# Mutating a nanobody against D,D-heptose 1,7-bisphosphate phosphatase

## The starting design

The binder is a nanobody, and its target is bacterial D,D-heptose 1,7-bisphosphate phosphatase. All structures and effects described here come from computation, not experiment.

Target sequence: MANKAIFFDRDGTLNEDVDYLYEPEKFIWVEGAVAAIRWANAHGYIVVVVTNQSGIARGYYDEAAVLRLHDWMNAQLTKHGAHIDAFYYCPHHPEAEIPAYRKPCDCRKPAPGMILRAIREHDIDPAASYLFGDGARDIEAAESAGVRGVRYTGGSLLDCVQAAVESPRYNEWI

Starting nanobody: QVQLVESGGGLVQAGGSLRLSCAASGSTFGINTMGWYRQAPGKQRELVAAIGGFGMTVYADSVKGRFTLSRDNAKNTVYLQMNSLKPEDTAVYYCNVGARRSYWGQGTQVTVSS

Here is the predicted structure of the unmutated complex.
């Protein structure tokens, strides 16, 4: 295993959760999200997004809309010297209005399928990796894949990431 | 402002092939999603295939294995290779380019005879 990763949930972790977000004009980065991604880039982590997108299954938007938002996110990050290496989303829901998305899958969190796919495709060492998410299903998905899950509960996402990943070594001042 | 030029539609027998192309000009170059939607008479417009600026692709289940989407970033052009065409593929096909805003072509008719 050559690579270490930081996985992020999208809605409620990287961006403010406004229910069924697909439009860039409604997208608001969470405090410290861009800085957290840049920090991860600078510290040798592959940055991966894993997100449930049940709005696709409900017919509120299509998969192309998700691709457009993710393209837009990376374009914004590039302006700040940062980037996301990969995006994974689950379009399924057991009660989907659209029959093509009403099927069993292993990708909808808390199932670990998106994380396991990223591990395989990017040669990720799960034991050296972290997932940050705001929901219990994120943590359950991470731990099912052997990745340490860290609950984000608000405040600066950068502070949350740094606290989880960095050991306190010289915290003798104040 | 974005302009989209679509080509490649027409009439074809079932089992045949067509290749659609869409060339984008204007300020959409770089990171954007390009793709194809279709609308048959009396039906809602549906996604056929799309490719993101960072390489991610999506296909409707009804076209997987038969249709192949590709893009030439140097020409800012997306291609849809449609093989093994069926009468139910008959529709107007629309090119779509999206970033912050969506831009649509005028549409090109594809008719598949039985």
């Amino acid at each position: 295993m050559a690579n270490k990763a930081i996985f992020f949930d999208r809605d409620g972790t990287l961006n403010e959760d406004v229910d069924y977000l697909y439009e860039p004009e409604k997208f608001i980065w969470v405090e410290g999200a861009v800085a957290a991604i840049r920090w991860a880039n600078a510290h040798g982590y592959i940055v991966v997004v894993v997100t449930n997108q049940s709005g696709i299954a409900r017919g509120y938007y299509d998969e192309a809309a998700v691709l457009r938002l993710h393209d837009w996110m990376n374009a914004q990050l590039t302006k700040h010297g940062a980037h996301i290496d990969a995006f994974y989303y689950c379009p399924h829901h057991p009660e989907a209005e659209i029959p093509a998305y009403r099927k069993p899958c292993d990708c909808r969190k808390p199932a670990p399928g998106m994380i396991l796919r990223a591990i395989r495709e990017h040669d990720i060492d799960p034991a050296a990796s972290y997932l940050f998410g705001d929901g219990a299903r994120d943590i359950e998905a991470a731990e099912s894949a052997g990745v340490r899950g860290v609950r984000y509960t608000g405040g600066s996402l950068l502070d949350c990431v740094q606290a989880a990943v960095e050991s306190p070594r010289y915290n003798e001042w104040i | 402002q974005v302009q989209l030029v679509e080509s490649g539609g027409g009439l074809v027998q079932a089992g045949g092939s067509l290749r659609l192309s869409c060339a984008a000009s204007g300020s959409t170059f770089g990171i954007n999603t390009m793709g194809w939607y279709r609308q048959a008479p009396g039906k809602q417009r549906e996604l056929v295939a799309a490719i993101g600026g960072f390489g991610m692709t999506v296909y409707a289940d009804s076209v997987k294995g038969r249709f192949t989407l590709s893009r030439d970033n140097a020409k800012n052009t997306v291609y849809l290779q449609m093989n093994s065409l069926k009468p139910e593929d008959t529709a107007v096909y629309y090119c779509n380019v999206g970033a912050r805003r969506s831009y649509w072509g005028q549409g090109t008719q594809v008719t598949v005879s039985s």

Residues are numbered sequentially along each chain, without an antibody numbering scheme.

The nanobody lies against a target helix that presents L67, R68 and D71. From CDR1, T33 touches all three and I31 rests on target D71 and A75. In CDR2, the G53 backbone hydrogen-bonds to target D71, while F54, M56 and V58 pack alongside. In CDR3, N96 hydrogen-bonds to target R68 and R100 touches target E25. Framework residues Y37, L47 and D61 meet target D62, A64 and K103, respectively.

This is the first working design, the best so far, from which each variant is made and against which it is judged.

## Round 1: F54D, V58K and G98T

Binder F54 packs against target D71 and N74, V58 against target E63 and L67, and G98 grazes target R68. When binding is assessed, the variant is predicted to bind far less strongly than the working design. It has no reliable placement. Two hydrophobic side chains become charged, and the aspartate may repel target D71.

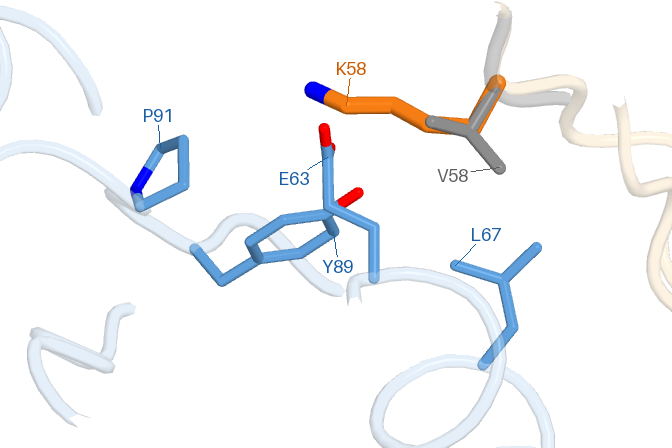
V58K on the earlier pose near target E63, L67, Y89 and P91, with the old side chain gray, the new orange and the target's residues blue. Each close-up shows one of several predicted models, with close polar atoms joined by dashes; the discussion ignores those that don't recur across predictions.

## Round 2: G52N and G53S

Binder G52 skims target L67 and D71, and G53 bonds to D71 through its backbone. Our model suggests that these mutations enhance recognition of the target. N52 packs on both target residues, while S53 keeps the backbone bond and adds a side-chain one, as a hydroxyl readily does with a carboxylate. Either could contribute, and both enter the working design.

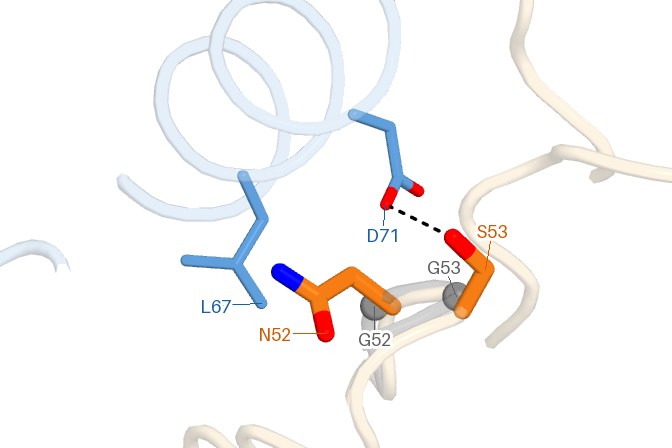
G52N and G53S beside target L67 and D71.

## Round 3: N52R and F54Q

Binder N52 lies on target L67 and D71, and F54 now covers target H70, D71, N74 and F87. The mutations likely make a far looser binder. The model cannot settle on a complex. Arginine may crowd the helix, and glutamine lacks the ring's broad packing surface.

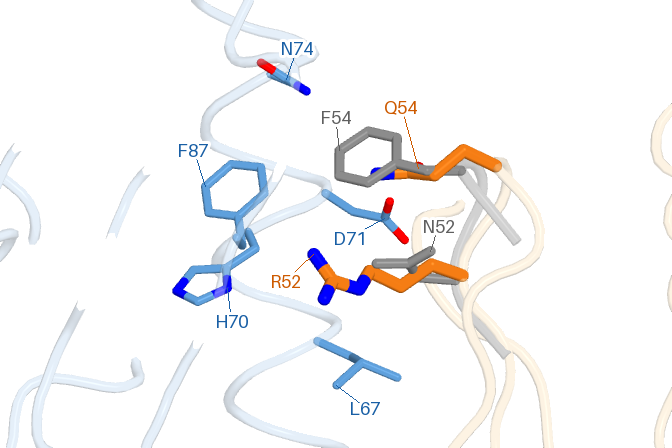
N52R and F54Q on the earlier pose, with target L67, H70, D71, N74 and F87.

## Round 4: S53L and R100G

The binder is altered at S53, which bonds to target D71, and at R100, which currently has no stable partner. Its predicted grip is thereby greatly loosened, and its position becomes uncertain. Leucine cannot replace the hydroxyl's bond, and glycine may make CDR3 more flexible.

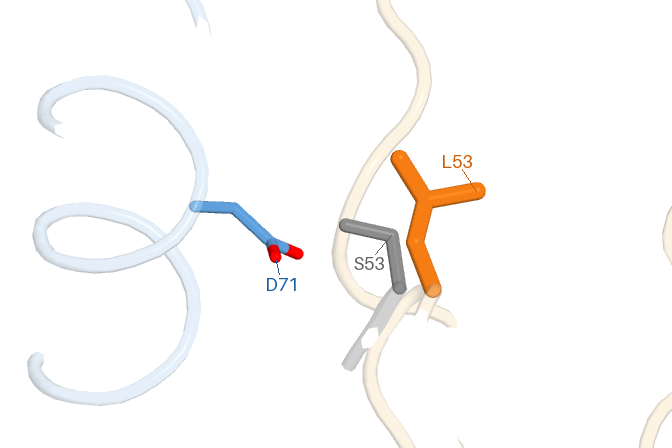
S53L on the earlier pose, beside target D71.

## Round 5: S53G and V58T

Binder S53 holds target D71, and V58 packs on target E63 and L67. Incorporating these mutations is expected to reduce affinity sharply. No dependable pose emerges. Glycine gives up the side-chain bond, while threonine, although shaped like valine, brings a polar group toward the target's leucine. Their separate costs are unknown.

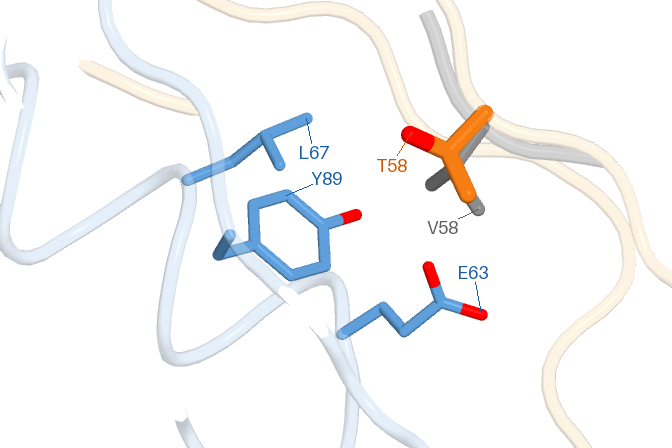
V58T on the earlier pose, near target E63, L67 and Y89.

## Round 6: T33V and N96V

Binder T33 packs on target L67 and R68 and hydrogen-bonds to D71, while N96 bonds to target R68. In the modelled comparison, the variant binds much less strongly than the working design. Its docking is unresolved. Neither valine side chain can hydrogen-bond, so the loss of either polar contact could be responsible.

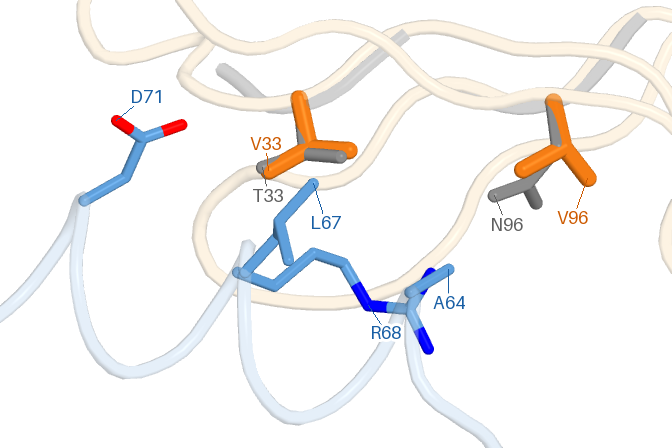
T33V and N96V on the earlier pose, with target A64, L67, R68 and D71.

## Round 7: T33F, S53R and V58T

Binder T33 and S53 both bond to target D71, and V58 rests on target E63 and L67. The model suggests that this combination severely hinders recognition. It finds no convincing arrangement. Two large side chains replace small ones close to the helix, so crowding is plausible.

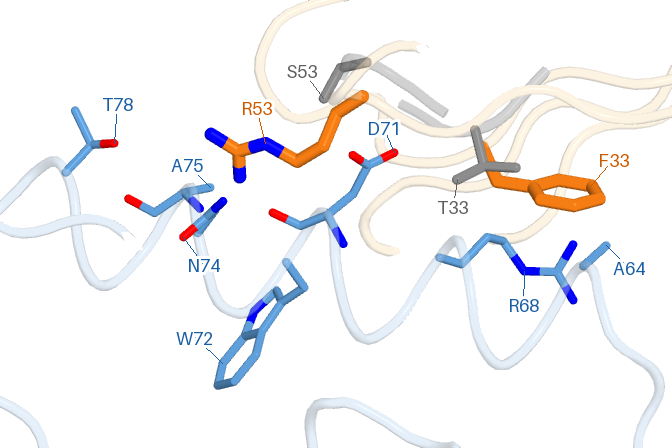
T33F and S53R on the earlier pose, with target A64, R68, D71, W72, N74, A75 and T78.

## Round 8: S53F and A99S

Binder S53 engages target D71 through backbone and side chain, while A99 brushes target R68. These mutations likely make the binder looser. F53 retains only the backbone bond, and S99 merely skims target P24 and R68. The missing hydroxyl at 53 is a reasonable explanation. Since a ring fits there, bulk alone probably does not explain the earlier results at this position.

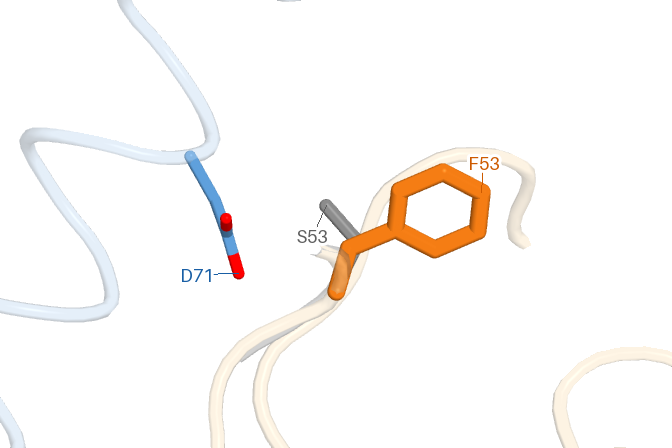
S53F beside target D71.

## Round 9: I31M and N32K

CDR1 is altered at I31, which packs on target D71 and A75, and N32, which grazes D71. The computed grip is much looser. M31 makes no lasting contact, and K32 hardly reaches target D71, forming no salt bridge. Lost packing may contribute, but these contacts do not fully explain so large a decline.

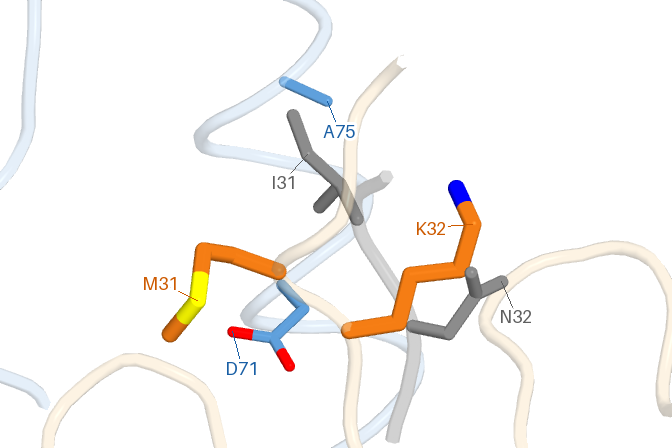
I31M and N32K near target D71 and A75.

## Round 10: T33V, N52G and R101G

Binder T33 packs on target L67 and R68 and bonds to D71, N52 packs on target L67 and D71, and R101 has no steady partner. Incorporating the mutations is predicted to boost affinity greatly, and all three pass into the working design.

V33 packs on target L67, R68 and D71, while G52 only skims the helix and G101 brushes target R68. Elsewhere, binder Y37 gains a hydrogen bond to target R68, F54 reaches target A75 and M56 reaches target H70. Binder I31 loses its packing.

The smaller side chains may let the nanobody settle differently, and removing R101 may ease repulsion from target R68. No mutation can be credited alone. Valine is nevertheless acceptable at 33 here, which points tentatively to N96V as the difficulty in round 6.

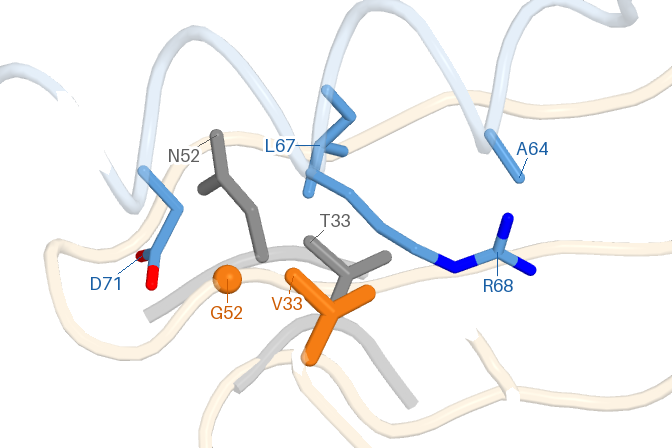
T33V and N52G with target A64, L67, R68 and D71.

## Round 11: A50E, S53G and G101Y

Binder A50 lightly touches target A64 and L67, S53 bonds to target D71, and G101 grazes target R68. This variant is predicted to bind far less strongly than the working design. No trustworthy complex results. Glutamate puts charge near nonpolar residues, the serine hydroxyl disappears, and tyrosine may crowd target R68.

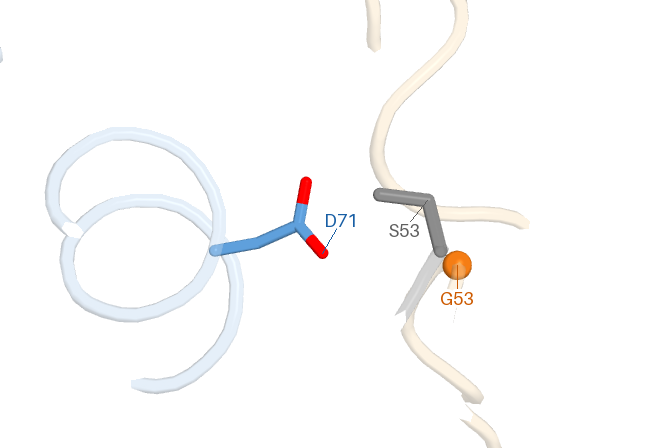
S53G on the earlier pose, beside target D71.

## Round 12: I51V and R100L

Binder I51 just reaches target L67, and R100 now forms a salt bridge with target E25. Our model suggests that the mutations strongly hinder recognition. V51 keeps the faint contact, but L100 finds no stable partner, and binder Y37 loses its bond to target R68. Losing the charge pair is the likelier cause, although I51V could also disturb the nanobody's core.

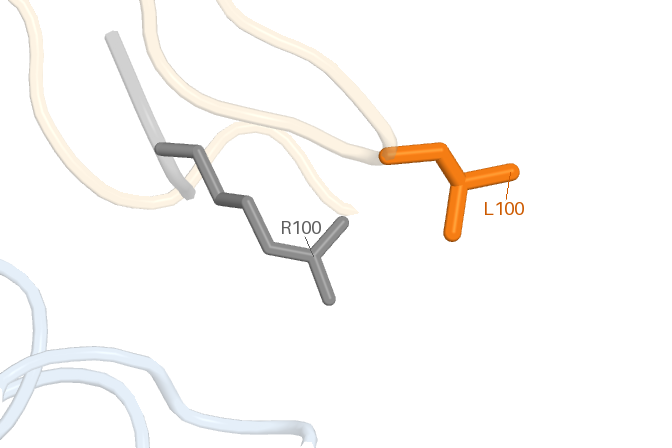
R100L, with the old binder laid onto the new pose and no target residue near enough to draw.

## Round 13: M56Y and V58T

Binder M56 spreads over target L67, H70, D71 and F87, and V58 packs on target E63. The pair likely makes a much looser binder. Y56 still packs on target F87 and bonds to target N74 and the I84 backbone, while T58 bonds to target E63 and Y89. However, the helix packing at 56 is lost, and binder Y37 and N96 both release target R68. The new peripheral hydrogen bonds apparently cannot compensate for these central contacts.

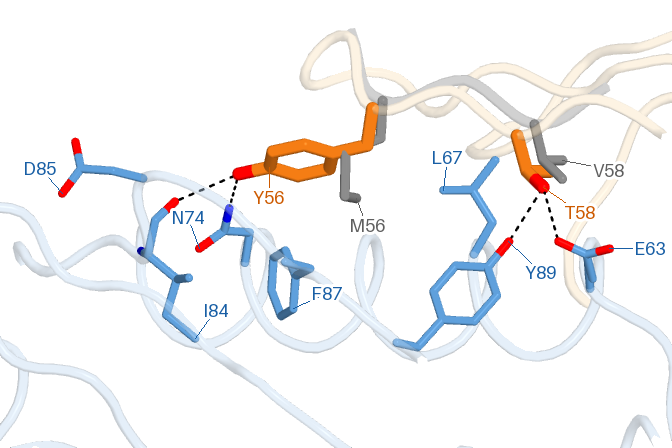
M56Y and V58T with target E63, L67, N74, I84, D85, F87 and Y89.

## Round 14: S53A, F54I and V58D

CDR2 is altered at S53, bonded to target D71, at F54, lying on target D71, N74 and A75, and at V58, touching target E63. The modelled grip weakens drastically, leaving no clear binding position. The hydroxyl and ring are both gone, and aspartate may repel target E63.

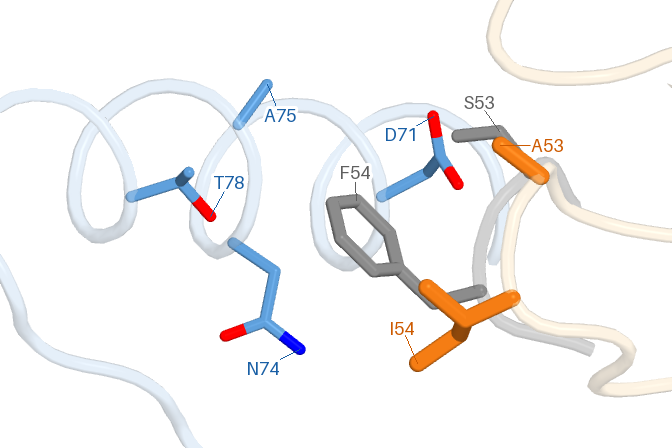
F54I and S53A on the earlier pose, with target D71, N74, A75 and T78.

## Round 15: G52P and G101Y

Binder G52 skims target L67 and D71, and G101 brushes target R68. Incorporating these mutations is expected to reduce affinity substantially. The variant cannot be placed reliably. Proline may distort CDR2, while tyrosine may again obstruct the approach to target R68.

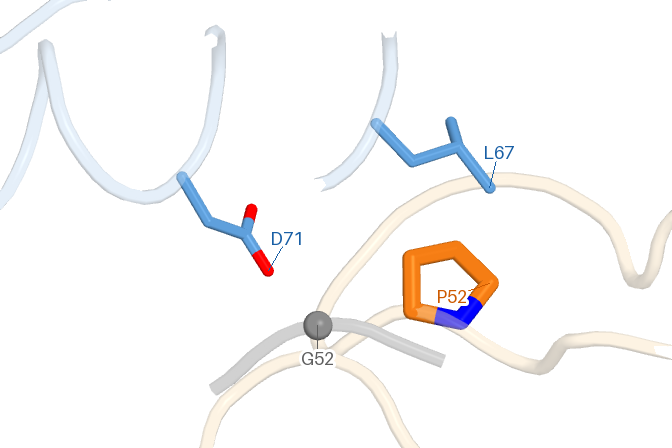
G52P near target L67 and D71.

## The final design

The best design is that of round 10, predicted to bind far more strongly than the start, with a confidently modelled interface. It carries T33V, G53S and R101G, position 52 having returned to glycine.

Final nanobody: QVQLVESGGGLVQAGGSLRLSCAASGSTFGINVMGWYRQAPGKQRELVAAIGSFGMTVYADSVKGRFTLSRDNAKNTVYLQMNSLKPEDTAVYYCNVGARGSYWGQGTQVTVSS

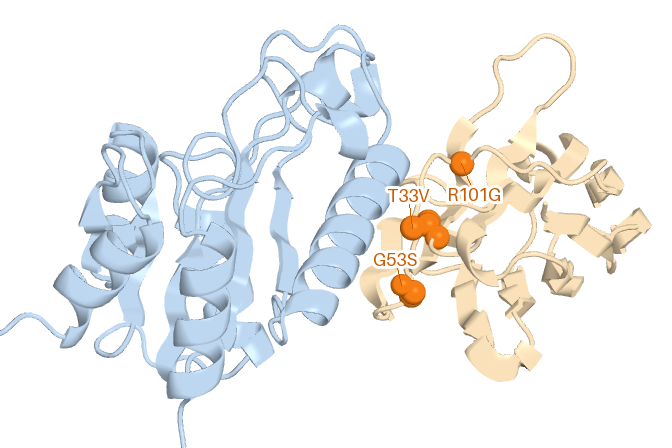
The final complex, with the target pale blue, the binder pale orange and side chains that differ from the start as orange spheres.

## What this target wants from a binder

The predictions favor a binder that covers target L67 while satisfying the neighboring charges. Target D71 takes hydrogen bonds from binder S53 and N32, and every variant replacing that serine fares worse. Target R68 takes bonds from binder Y37 and N96. At the edges, binder R100 pairs with target E25, and binder D61 with target K103.

For packing, the predictions favor a compact valine at binder position 33, an aromatic ring at 54, a flexible methionine at 56 and a nonpolar valine at 58, with glycines at 52 and 101.

They disfavor acidic side chains facing target D71 or E63, large or rigid replacements for those glycines, and peripheral hydrogen bonds gained at the expense of helix contacts. Because every round combines mutations, each single-position preference remains an inference.